The target was a MoaD/ThiS family protein from the Terrabacteria group.

Target sequence: MAQFRIPGPLRRLSDGQVTVPVEAADLASAIDALDARYPGFRDRLLDEKGELRQFVNVYVNDEDVRLGAGLRAKVGSDDEIAIVPAVAGGTGAISPSVRQRGFRHLNNPGFCTVATPGINSRQWGDAG

Starting binder sequence: QSITKQDVAKLMFEIWSEADDRTDKRKKVTKAMEKIYNKLLKANDSESYRKILEEFIKRIEEILN

Predicted structure:
């Protein structure tokens, strides 16, 4: 079976599963199988036209599908399908060591704090 | 100190992914994500990245409130 790797922000859809096995011949069918098991994934991965959302990258065996056949990318037994939030500029490549540590870095609260202007809406009135 | 394009993209994705997926608000959040992410792709400096993040956060607050 091919296996999806689920990024942290989407794991609530897969009941906390980091990986989800599916039977499919291509990426489009694999996404349909994933959604059939865990409703909500198709809407997160595909737009209303059935195309991959620009802010989501998908890798089949470490190969960005956008550089190849896209949704028609073939998947087979023991293939890994990684769903990765697109960071602008194509920096979402997955390596074994970065993959293990990357989950914490991608979801590190301190990192998110750097990107949040107006940190404390509750303190708005106190600051005057 | 300087905000990166990657910083903004990650936070936008986290905010977008956490929105309730069973409401009309979810559809509006996704539309905002699509439009504002396209602006991010075309931006080339940290001042623009910060303004885009501010725009996204403001838009999401308007939708969810």
């Amino acid at each position: 079976m091919a296996q999806f790797r689920i990024p942290g922000p989407l794991r609530r859809l897969s009941d906390g599963q980091v990986t989800v096995p599916v039977e499919a011949a291509d990426l489009a069918s694999a996404i349909d199988a994933l959604d059939a098991r865990y409703p909500g994934f198709r809407d997160r991965l595909l737009d209303e036209k059935g195309e991959l959302r620009q802010f989501v990258n998908v890798y089949v065996n470490d190969e960005d599908v956008r550089l190849g056949a896209g949704l028609r990318a073939k998947v087979g037994s023991d293939d890994e399908i990684a769903i990765v939030p697109a960071v602008a500029g194509g920096t979402g490549a997955i390596s074994p060591s970065v993959r293990q540590r990357g989950f914490r870095h991608l979801n590190n609260p301190g990192f998110c704090t750097v990107a949040t202007p107006g940190i404390n809406s509750r303190q708005w009135g106190d600051a005057g | 100190q300087s905000i990166t394009k990657q910083d903004v993209a990650k936070l936008m994705f986290e905010i977008w992914s956490e929105a309730d997926d069973r409401t009309d608000k979810r559809k509006k959040v996704t539309k905002a994500m699509e439009k504002i992410y396209n602006k991010l792709l075309k931006a080339n400096d940290s001042e623009s990245y910060r303004k885009i993040l501010e725009e996204f956060i403001k838009r999401i607050e308007e939708i969810l409130n």

None of these binders was made or assayed; all structures and binding effects are predictions.

The first variant applied D20L/K25D/K27R to the starting design, which served as the initial template. Binder D20 in helix 1, K25 in the following loop and K27 in helix 2 had no steady target contacts. With these substitutions in place, the binder was predicted to bind far better. L20 packed on target R44, while D25 and R27 made no lasting contact. In the shifted pose, binder S17 hydrogen-bonded to R44, though binder E34 lost its salt bridge to target R53. Leucine plausibly suited the aliphatic stem of R44, but no substitution was tested alone. This variant became the template.

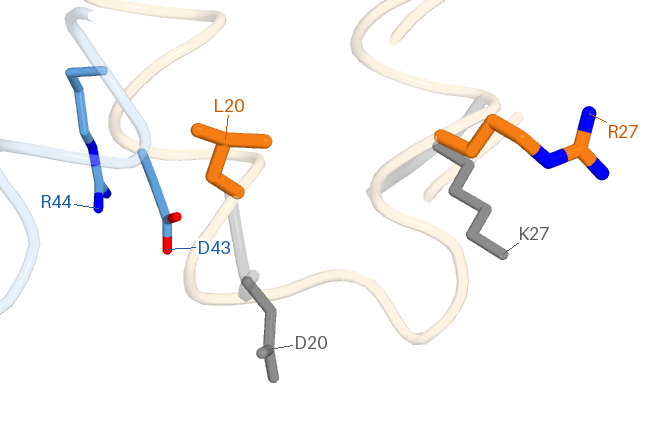
D20L and K27R near target D43 and R44, with the old binder laid onto the new pose, old side chains gray, new ones orange and target residues blue. Each close-up shows one of several predicted models, with close polar atoms joined by dashes; the text counts only contacts that most of the models share.

D7I changed a helix 1 aspartate with no steady target contact. The variant showed essentially unchanged predicted binding. Isoleucine found no partner either, so the added hydrophobic surface apparently went unused, and the template stayed.

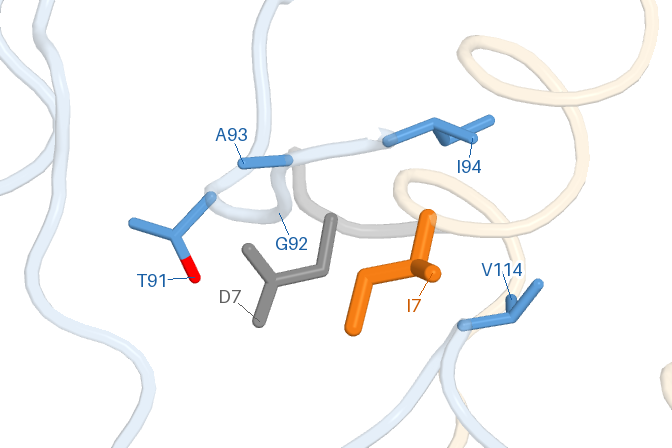
D7I with target T91, G92, A93, I94 and V114.

Next came E14R/R22E/R26Y. Binder E14 had packed on target P9, R22 had no regular partner, and R26 in helix 2 formed a salt bridge with target D43 while lying near the like-charged R44. The result was modelled as a far looser binder than the template. R14 touched target P9 and L106, but E22 and Y26 held no contacts. Losing the D43 salt bridge may have hurt, although the two accompanying charge reversals could also have contributed.

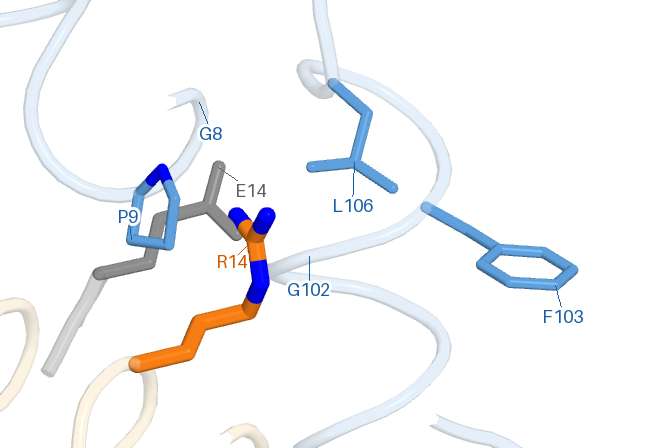
E14R with target G8, P9, G102, F103 and L106.

E34S shortened a helix 2 glutamate that lay against target F55. Modelling suggested that the binder lost affinity. Serine only grazed target Q54 and F55, and a new contact between binder L11 and target W124 did not compensate. The glutamate's methylene groups had probably covered part of the F55 ring that serine could not reach.

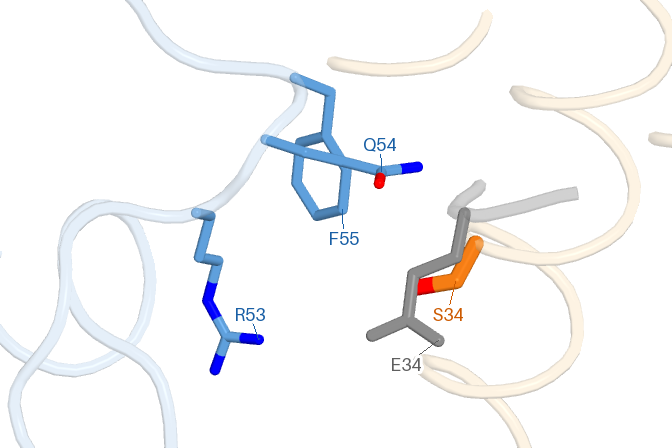
E34S with target R53, Q54 and F55.

L11M/L20W/R22H altered helix 1, where L11 touched target V114, L20 rested on target R44 and R22 was free. With these in place, the binder was expected to bind far worse. M11 had no steady contact, W20 lay on target D43 and R44, and H22 brushed target R12. Binder S17 lost its backbone hydrogen bond to R44, R26 its salt bridge to D43, and F13 its contact with target V56. The bulky indole may have displaced these interactions, but its effect was not isolated.

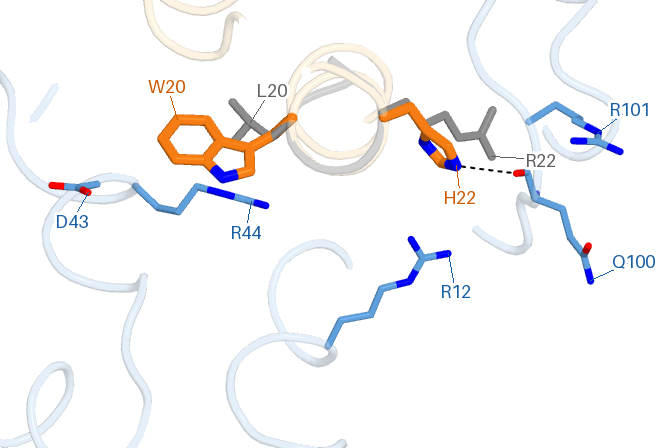
L20W and R22H with target R12, D43, R44, Q100 and R101, the old binder laid onto the new pose.

Y37H replaced a helix 2 tyrosine that packed on target Q54, F55 and V87. The variant showed improved predicted binding. Histidine packed on F55 and A86 and hydrogen-bonded to the target backbone at A86. As the pose adjusted, binder Q6, T30 and L41 gained contacts with target V87, F55 and A88 respectively, while binder D21 lost a salt bridge to target R12. The smaller ring probably let helix 2 seat better while supplying a polar partner for the loop backbone. H37 was carried into the template.

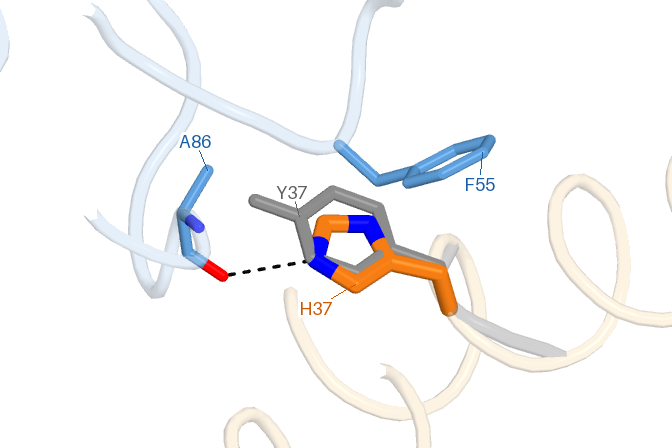
Y37H with target F55 and A86, the old binder laid onto the new pose.

In L20Q/R22H/E34T, the outgoing residues had packed on target R44, W124 and F55 respectively. This binder was computed to be far looser than the template. Q20 stayed on R44 and hydrogen-bonded to target D43, but H22 had no partner and T34 scarcely reached Q54 and F55. Binder E18 and I60 also left target W124, and binder K10 left P9. The new hydrogen bond apparently could not offset the lost packing; the short residue at 34 echoed E34S, though the cause could not be assigned to it alone.

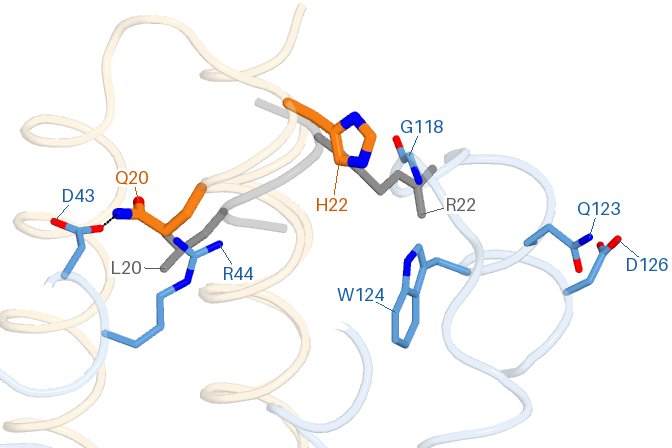
R22H and L20Q with target D43, R44, G118, Q123, W124 and D126.

E18L removed a helix 1 glutamate that packed on target R12 and W124 and formed a salt bridge with R12. Modelling suggested that affinity was retained. Leucine kept both packing contacts, and binder D21 picked up a salt bridge to R12, perhaps replacing the lost one. The template kept E18.

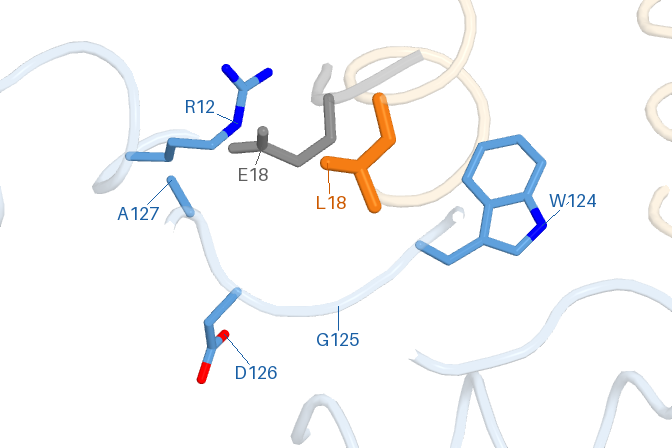
E18L with target R12, W124, G125, D126 and A127.

F13M changed the helix 1 residue lying against target P9, L10, F55, V56 and P85. With methionine in place, the binder was predicted to bind better. M13 kept P9, L10 and P85 but no longer reached F55 or V56. Contacts alone did not explain the gain; a flexible chain may have fitted this hydrophobic patch more comfortably than a rigid ring. M13 joined the template.

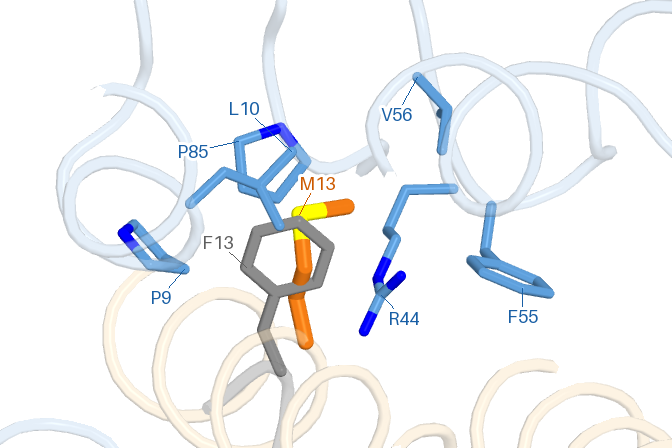
F13M with target P9, L10, R44, F55, V56 and P85.

E18M revisited the glutamate that paired with target R12 and packed on W124. The variant showed about the same predicted binding and was not adopted. Methionine only skimmed R12. Together with E18L, this suggested that the salt bridge from position 18 was dispensable.

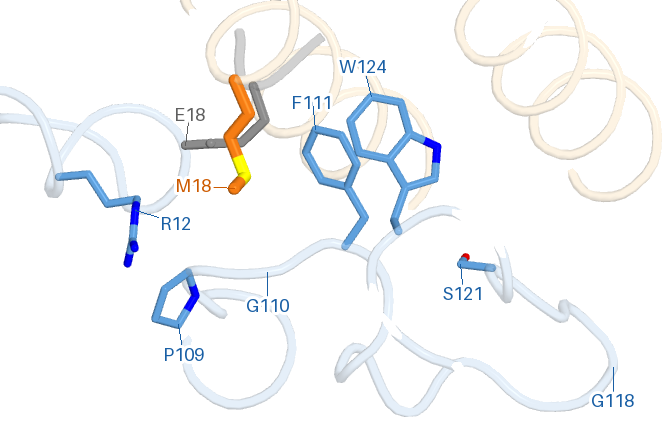
E18M with target R12, P109, G110, F111, G118, S121 and W124.

L11Q replaced a helix 1 leucine that just reached target N108. The resulting binder was predicted to be about as tight as the template, which stayed. Glutamine made no steady contact, consistent with a peripheral position that had little to lose.

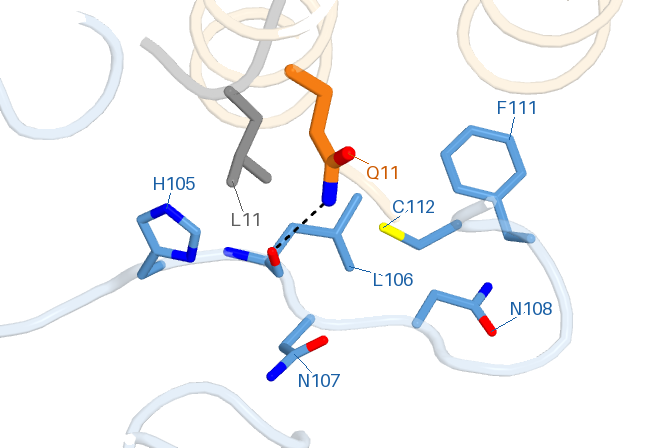
L11Q with target H105, L106, N107, N108, F111 and C112.

I15L/H37M/L64V involved all three helices. Binder I15 and L64 had packed on target W124, and H37 had contacted F55 and the A86 backbone. Modelling suggested a loss of affinity. L15 kept W124 and added target F111, and binder A9 gained target V87, but V64 lost W124 and M37 retained only F55. Either the missing hydrogen bond or the shortened helix 3 side chain could have been responsible.

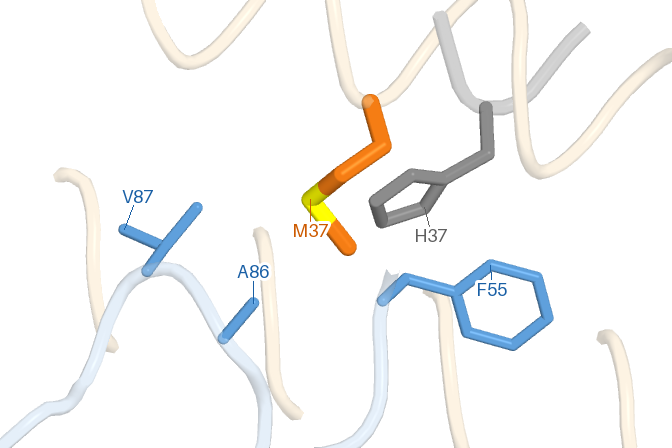
H37M with target F55, A86 and V87.

N38S changed a helix 2 asparagine in marginal contact with target Q54. With serine in place, the binder was expected to bind about the same, and the template was kept. The contact disappeared, suggesting it had contributed little.

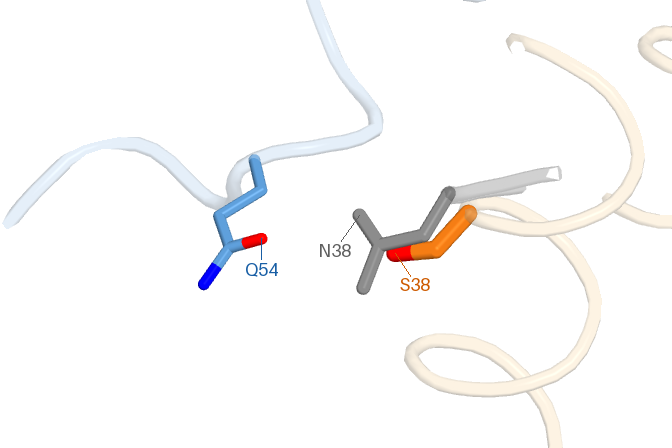
N38S with target Q54.

I15D put a charge in place of the helix 1 isoleucine resting on target W124. The variant showed greatly reduced predicted binding. It could not be placed reliably on the target, so no new contacts could be read. Aspartate is a poor partner for an indole face and a poor helix former, so it may have disrupted the interface, the binder's fold, or both.

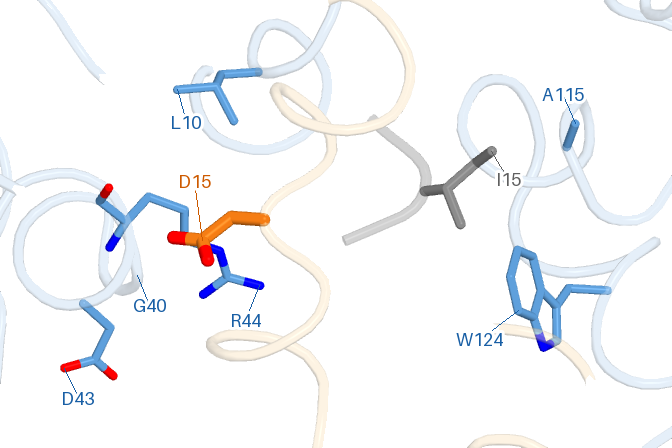
I15D laid onto the earlier design's pose, with target L10, G40, D43, R44, A115 and W124.

H37R exchanged the histidine that packed on target F55 and A86 and hydrogen-bonded to the A86 backbone. The result was a looser binder than the template in the prediction. Arginine kept the hydrogen bond and packed on F55 and A88, while binder M13 gained F55. These contacts did not account for the loss. Since histidine also outperformed tyrosine, its compact shape probably mattered alongside its hydrogen bond.

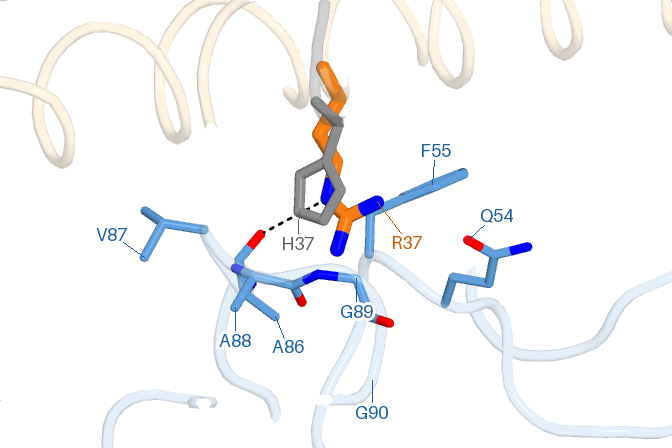
H37R with target Q54, F55, A86, V87, A88, G89 and G90.

Q6E altered a helix 1 glutamine lying on target V87. Modelling suggested that the binder retained its affinity, and Q6 stayed. Glutamate preserved the packing and added a salt bridge to target R99, whose benefit may have been cancelled by the cost of desolvating both charges.

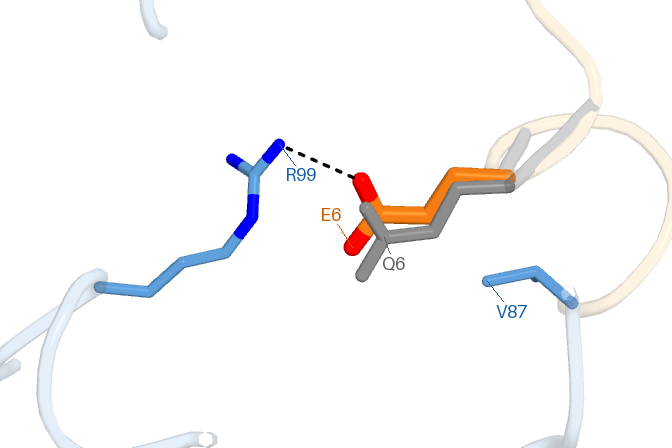
Q6E with target V87 and R99, the old binder laid onto the new pose.

R22K changed a helix 1 arginine that had no steady contact in this template. With lysine in place, predicted binding was about the same, so the template stood. K22 only brushed target R122 and Q123, probably too lightly to matter.

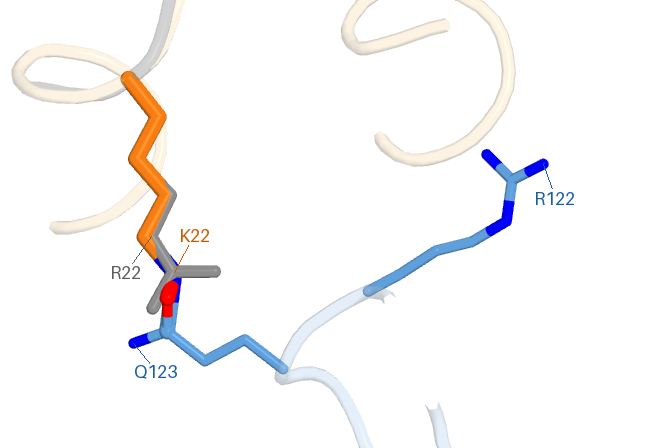
R22K with target R122 and Q123, the old binder laid onto the new pose.

L11F enlarged the leucine that grazed target N108. The variant showed unchanged computed binding and was not kept. Phenylalanine packed on target L106, but as with L11Q, contacts from this position seemed to count for little.

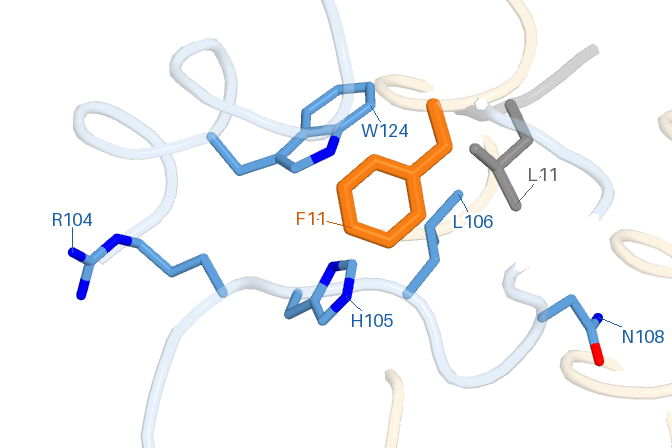
L11F with target R104, H105, L106, N108 and W124.

R22L removed the charge from the unpartnered arginine at binder position 22. This binder was modelled to be about as tight as the template, which was retained. Leucine made no steady contact, so neither charge nor hydrophobicity appeared important there.

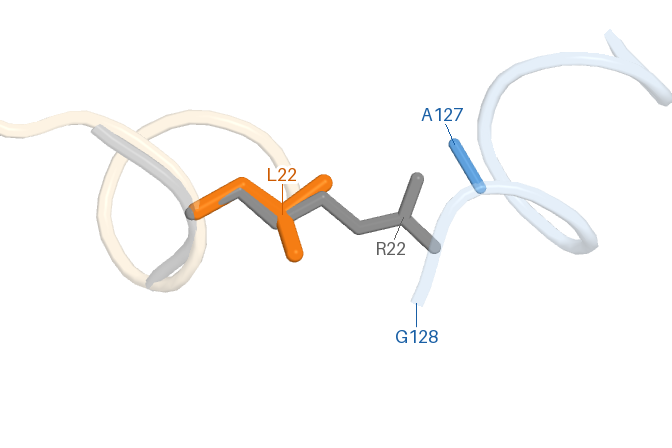
R22L with target A127 and G128, the old binder laid onto the new pose.

The best design overall carried F13M/D20L/K25D/K27R/Y37H. It had a confidently modelled interface and was predicted to bind far better than the starting design.

Final binder sequence: QSITKQDVAKLMMEIWSEALDRTDDRRKVTKAMEKIHNKLLKANDSESYRKILEEFIKRIEEILN

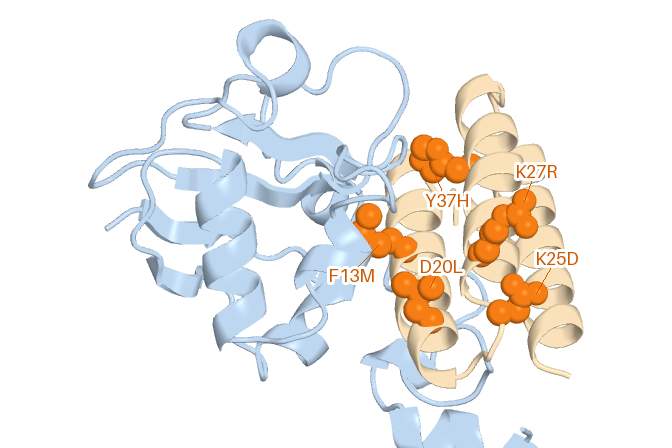
The final complex, with the target pale blue, the binder pale orange and side chains that differ from the start as orange spheres.

Against this target, the predictions favored a binder whose first two helices covered the hydrophobic surface around P9, L10, F55 and P85 and the neighboring A86–A88 loop. On the binder, they preferred methionine to phenylalanine at 13, a compact hydrogen-bonding histidine at 37, and a side chain at 34 long enough to lie on target F55, alongside W16, T30 and M33. They also favored keeping position 15 hydrophobic; in the best design it met target W124 together with binder I60 and L64.

Target D43 and R44 were engaged by binder L20 packing, S17 hydrogen bonds and salt bridges from D21 and R26. The support for L20 and R26 came only from combined substitutions, so retaining them is a cautious reading. Binder positions 6, 7, 11, 18, 22 and 38 tolerated the single substitutions tried without predicted gain. The predictions argued against aspartate at 15, serine at 34 and arginine at 37, and against assuming that an extra contact or salt bridge would improve binding.